A phenylalanine on a loop of the target, a eukaryotic CMP/dCMP-type deaminase domain-containing protein, lay against a cluster of side chains from a 69-residue minibinder. All structures and binding effects described here were computed rather than measured.

Target sequence: MSKLFATDQNLGGMTSQPEPSASSSNLHLHYLRQAFDLARKSPPKPTNYRVGALLVDSKSDTILATGYTLECEGNTHAEQSCLIKLAEKHGVPEDQLGQFLPEGTVLYTTVEPCFKRLSGNIPCVERILRLGTSIKTVYVGVKEPGKFVGANTGRKQLEDAGIEVVLVEGLEREILEVATAGHKKA

Starting binder sequence: MPLFFAILIEEFMNKKISFEDLAKLVKENGSKKERKEVYDKLVEIFSEHSEEFSGAYDDEDLKAVLLKD

Computed backbone of the complex, before any changes:
């Protein structure tokens, strides 16, 4: 009844609800689904997670780079592949990429960026941090398991540096099925 | 696989030692063949327990830590 009384000039704008965030949630799921499709390009391996990632300019809705696990030489994770490829495009070392990232750059990844690698390779959390705040937000589809790597501090490190970490719900089961497709059940 | 290494793997799975401790002891005390046996066993375990192990245990990282000098 109050909506009928507010349909015209007096309260039309005052009683209109903001659009629900369904359109922004759909956009994040749209990008996360694209990252998921990239994960399917990663070769299955007995202990690797098959992960996909996108760097996106959120202001223009432009995909800046794509990546998936083992896409690039050197045992690359998906986020790393994005950064390597974009740095090559700009002709700069990866750690100098930040100045070439548009304001509003965000990262979508099917699985939370790793904070530790057993080989001593630079983990993806550190690679992101080396760019300062040039990547504003990291959207993740699934949290990384941490039982045997000690306390997982990666999310806290990103947040302490001013980088938002956001869980995008809706694809967890599908992401995990693809990510672990190379793993064996005895 | 030597019983000593099987015990170390069990202690790692029970969180009594770290992976770094396990790898160090295996590299210091294992032949090339024995290190490969440990690697193969860990790959089997990690693959079977996907929800407990992170991407930190990926195949190339395990090779680099256990098999390469």

That residue, target Phe148, met the binder's first helix and the loop between its third and fourth helices. Nearby, binder Asp58 and Asp61 faced a polar patch formed by target Asn75, His77, Arg117 and Ser119.

The Glu52Trp/Asp61Leu design was predicted to bind far worse than the starting binder. Loop residue Glu52 had formed a salt bridge with target Lys147, while Asp61, in the fourth helix, had paired with target Arg117 and hydrogen-bonded to Asn75 and Ser119. The variant could not be placed reliably, but exchanging both carboxylates for hydrophobic groups presumably forfeited these interactions.

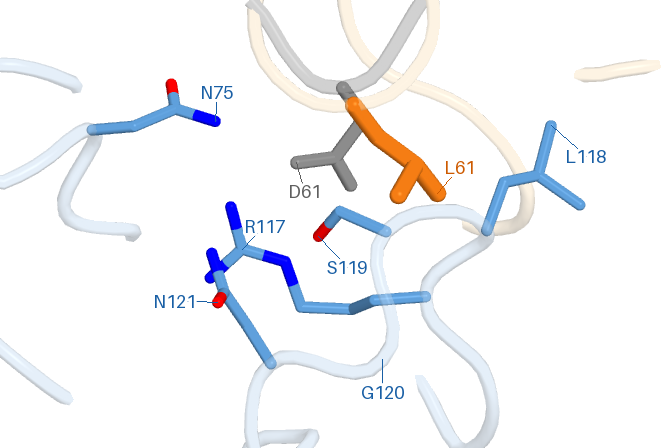
Asp61Leu, overlaid on the earlier pose near target Asn75, Arg117 and Ser119, with the old side chain gray, the new one orange and target residues blue. Dashes in these pictures mark polar contacts in a single prediction; a bond that most other predictions lack is treated as absent in the text.

For Phe12Leu/Phe53Tyr/Asp61Thr, computed affinity fell far below that of the starting binder. Phe12 in the first helix and Phe53 in the loop had both rested against target Phe148, and threonine at position 61 could not reproduce the salt bridge to target Arg117. No dependable binding mode emerged, leaving the share of each replacement unknown.

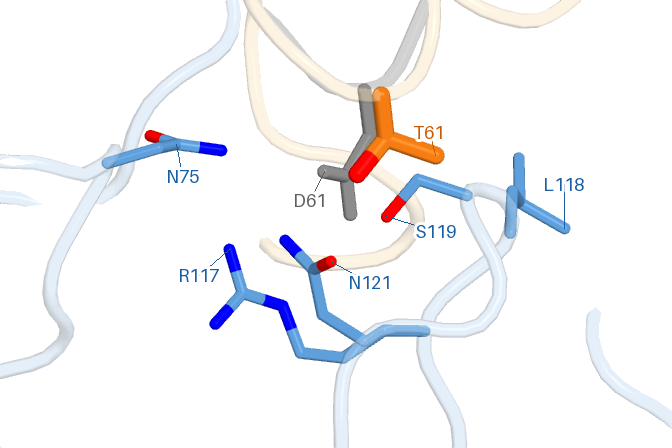
Asp61Thr, overlaid on the earlier pose near target Asn75, Arg117 and Ser119.

With Gly55Gln and Ala56Leu included, the binder was expected to outbind the starting sequence by a wide margin. Both small loop residues had only grazed the target. Gln55 now lay against target Tyr49 and Val51 and hydrogen-bonded to the backbone of Glu112, while Leu56 nestled against target Lys116, Arg117 and Leu118. The larger side chains probably filled unused space, one offering an amide and the other a nonpolar surface. The pair was carried forward as the current lead.

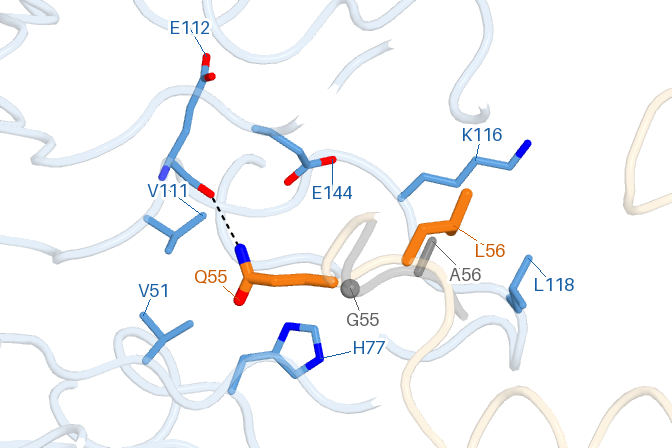
Gly55Gln and Ala56Leu with target Val51, Glu112, Lys116 and Leu118.

Phe53Tyr/Ser54Lys left the modelled hold on the target much looser than that of the current lead. These loop positions had touched target Phe148 and Glu144, respectively. Although lysine might seem a good partner for glutamate, no credible complex was obtained, so crowding by the added bulk remained only a possibility.

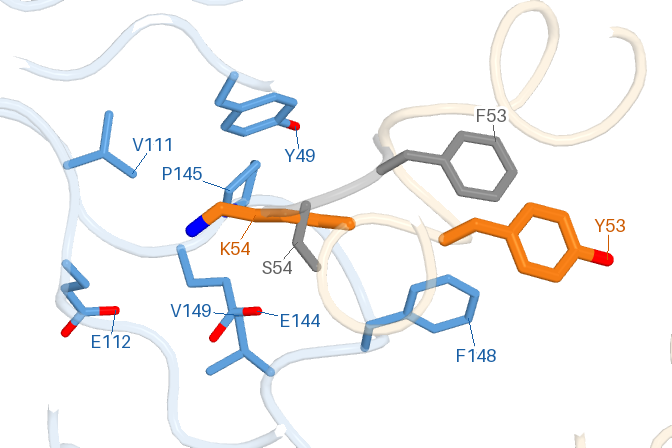
Ser54Lys and Phe53Tyr with target Tyr49, Glu144 and Phe148.

According to the prediction, Glu20Gln/Phe53Tyr/Ser54Gly bound far worse than the current lead. Neutralizing position 20 in the second helix removed a salt bridge to target Lys116. Tyr53 stayed against target Phe148 but lost the hydrogen bond from its backbone to target Tyr49, and Gly54 scarcely reached target Glu144. Any of these losses could have contributed.

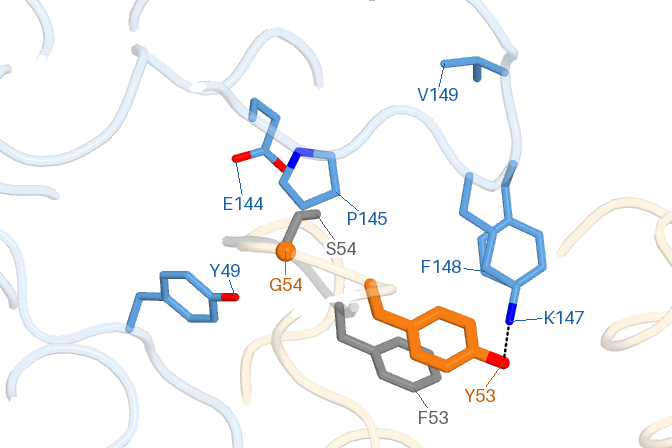
Phe53Tyr and Ser54Gly with target Tyr49, Glu144 and Phe148.

For Lys15Tyr/Asp61Glu, predicted affinity declined sharply relative to the current lead. Loop position 15 gave up a hydrogen bond to the backbone of target Lys147, with the tyrosine lying against Lys147 and Phe148. Glu61 kept the aspartate's partners and added hydrogen bonds to the backbone of target Leu118 and Ser119. Elsewhere, binder Glu51 parted from target Leu176, and binder Gln55 from target Val51. The longer acid may have displaced the loop, although the contacts did not clearly explain so large a decline.

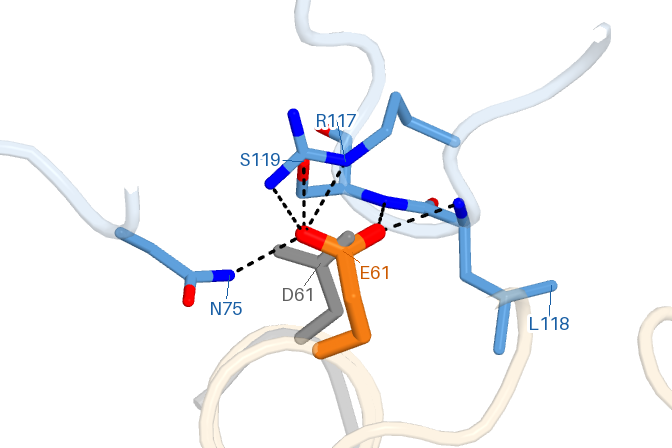
Asp61Glu with target Asn75, Arg117, Leu118 and Ser119.

Carrying Glu51Ala, Glu52Ile and Asp58Tyr, the binder was expected to fall far short of the current lead. These loop acids had supplied contact with target Leu176, the salt bridge to target Lys147 and, at position 58, bonds to target Asn75, His77 and Arg117. The variant's placement was uncertain, but shedding negative charge beside basic residues was plausibly costly.

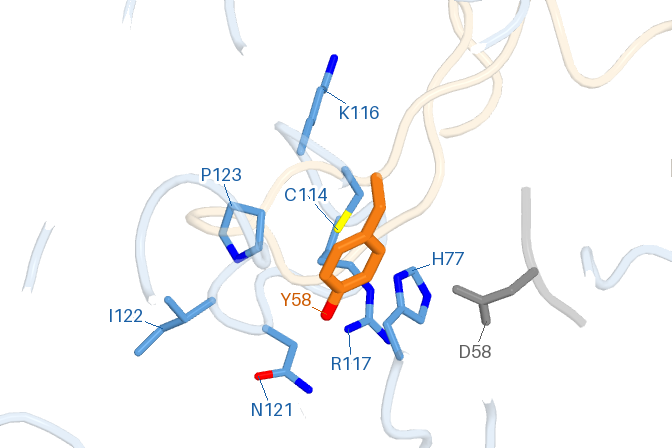
Asp58Tyr, overlaid on the earlier pose near target His77, Cys114 and Arg117.

Lys15Ser/Phe46Tyr/Glu52Arg made the computed grip much weaker than that of the current lead. Ser15 largely withdrew from target Lys147, whereas Tyr46, in the third helix, gained a hydrogen bond to the backbone of target Thr47. Arg52 made backbone hydrogen bonds but put a positive charge beside target Lys147, where a salt bridge had been. Repulsion was a likely contributor, though it was not tested alone.

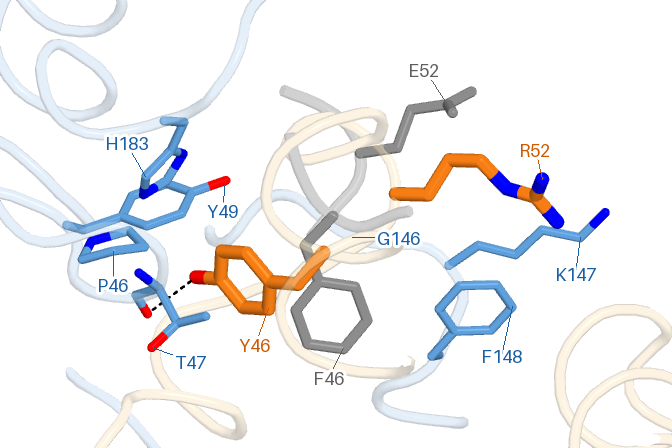
Glu52Arg and Phe46Tyr with target Thr47, Tyr49, Lys147 and Phe148.

The Asp58Glu/Asp61Glu design was predicted to bind much less well than the current lead. Both glutamates retained the hydrogen bonds to the polar patch and the salt bridges to target Arg117, yet binder Glu51, Gln55 and Asp59 lost touch with target Leu176, Val51 and Pro46, respectively. Because charge was unchanged, the result suggested that side-chain length mattered at one or both positions.

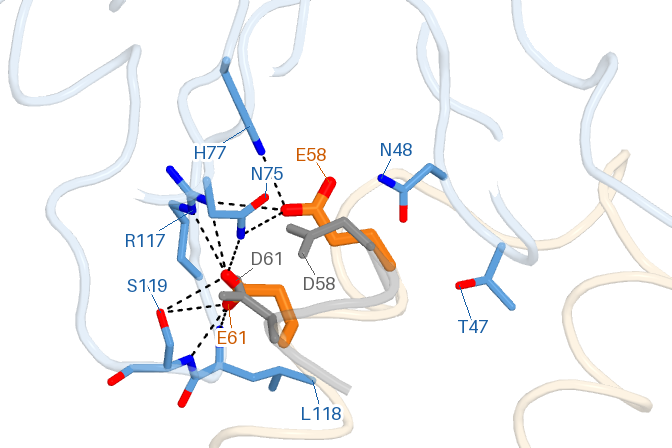
Asp61Glu and Asp58Glu with target Asn75, His77, Arg117 and Ser119.

For Glu51Gln/Glu52Ile/Phe53Thr, modelled affinity dropped steeply from that of the current lead. Gln51 left target Leu176, and Ile52 could not form the salt bridge to target Lys147. Binder positions 52 and 53, along with Phe12, no longer pressed against target Phe148. Binder Phe46 picked up contact with that ring, apparently too little to compensate.

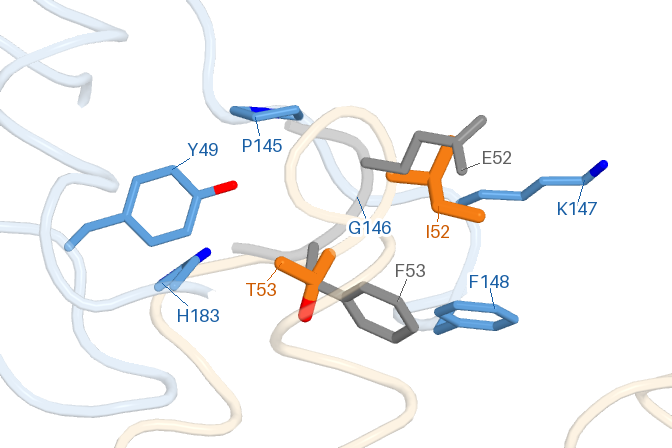
Glu52Ile and Phe53Thr with target Tyr49, Lys147 and Phe148.

With Asp21Glu, Phe46Ile and Glu48Lys included, the binder was expected to outbind the current lead. Positions 21 and 48, in the second and third helices, had no persistent target contact before or after, and Ile46 leaned on target Thr47 as phenylalanine had. Binder Val43 shifted from target Pro46 to Thr47, Gln55 gained a hydrogen bond to target His77, and Lys15 drew back from target Lys147. The smaller, branched isoleucine may have seated the third helix better, but its effect was not isolated. This design became the current lead.

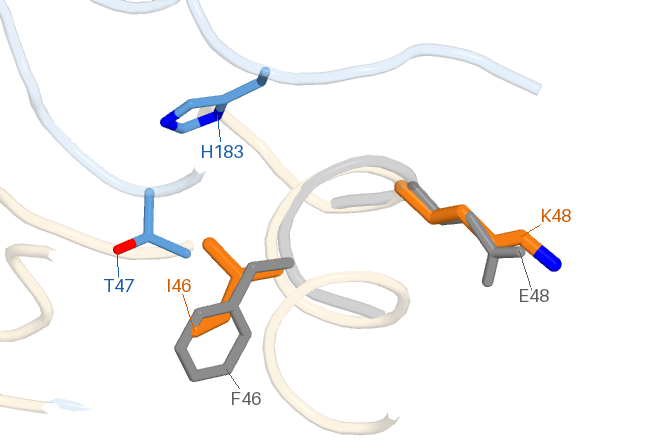
Phe46Ile and Glu48Lys with target Thr47 and His183.

Lys15Gly/Ile46Phe left the predicted hold looser than that of the new lead. Lys15 had only brushed target Lys147, glycine made no lasting contact, and the restored Phe46 still met target Thr47. The contacts therefore offered little explanation.

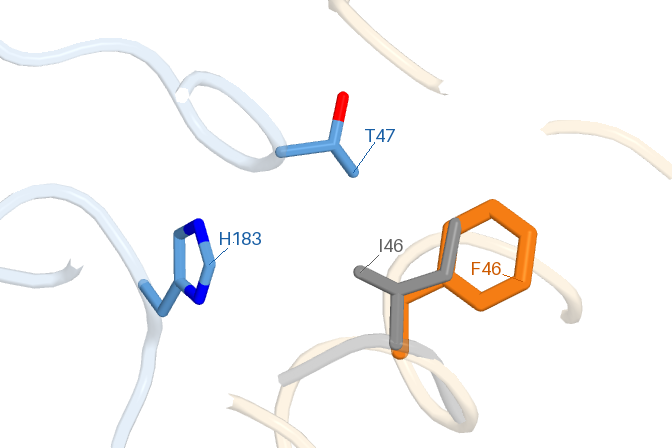
Ile46Phe with target Thr47 and His183.

According to the prediction, Glu11Lys/Ile46Phe bound worse than the current lead. Position 11, in the first helix, had no stable target partner with either charge, and position 46 remained against target Thr47. A second decline on restoring phenylalanine supported a preference for isoleucine, although another replacement accompanied it each time.

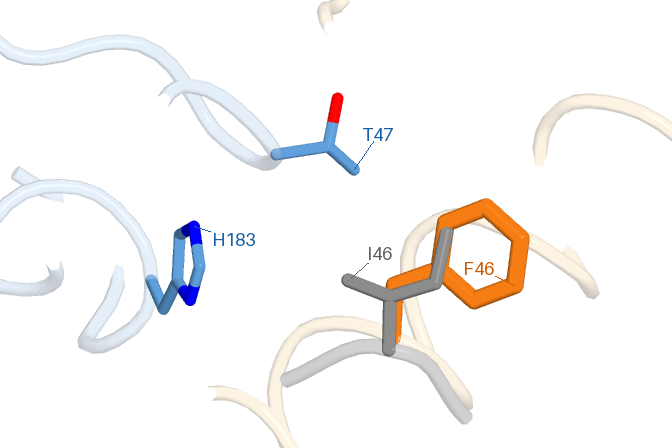
Ile46Phe beside target Thr47 and His183.

For Lys15Gly/Leu56Ala, computed affinity declined relative to the current lead. Leu56 had spanned target Lys116, Arg117, Leu118 and Val149, whereas alanine reached only Leu118. Reduced packing was a reasonable explanation, but Gly15, which made no regular target contact, could also have made its loop too flexible.

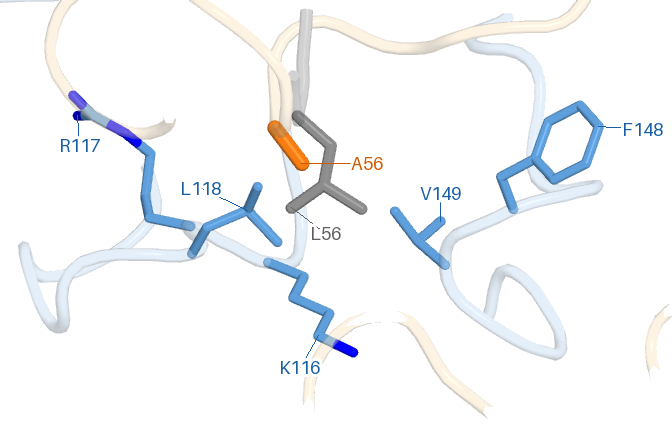
Leu56Ala with target Lys116, Arg117, Leu118 and Val149.

With Ser54Thr and Gln55Ser in place, the binder was expected to underperform the current lead greatly. Thr54 extended its contact from target Glu144 to Pro145 and Val149. Ser55, however, lost the glutamine's hydrogen bonds to target His77 and the Glu112 backbone, and hardly touched Tyr49 or Cys114. Serine was probably too short for this site, although a penalty from threonine could not be excluded.

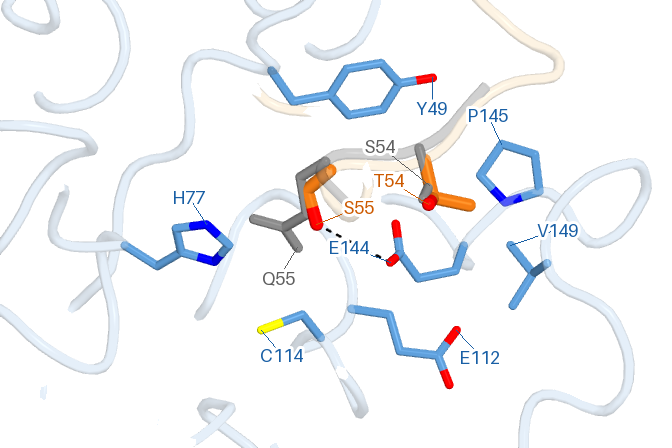
Gln55Ser and Ser54Thr with target Tyr49, His77, Glu112 and Glu144.

The best design overall carried Asp21Glu, Phe46Ile, Glu48Lys, Gly55Gln and Ala56Leu. It was predicted to bind far better than the starting binder, and its interface was modelled with confidence.

Final binder sequence: MPLFFAILIEEFMNKKISFEELAKLVKENGSKKERKEVYDKLVEIISKHSEEFSQLYDDEDLKAVLLKD

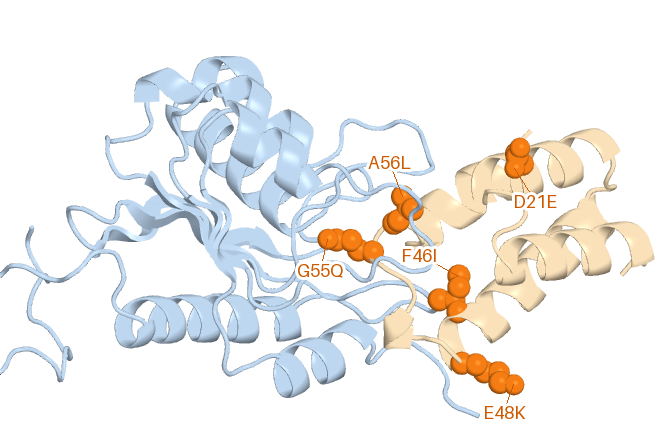
The whole final complex, with the target pale blue, the binder pale orange and side chains that differ from the start as orange spheres.

Taken together, the predictions favored an interface carried by binder positions 52 to 61, although every preference was inferred from combined replacements. They favored a long polar side chain, Gln55, reaching target His77 and Glu112, beside a hydrophobic Leu56 lying along target Lys116 to Leu118. Short acids at 58 and 61 suited the patch around target Arg117, while Glu52 and Glu20 complemented target Lys147 and Lys116. The best model also surrounded target Phe148 with binder Phe12, Met13, Phe53 and Tyr57, kept a small serine at 54 and set Ile46 against target Thr47. The predictions disfavored designs that removed or reversed these negative charges, lengthened the two aspartates, shortened positions 55 or 56, or replaced Phe53 or Ser54.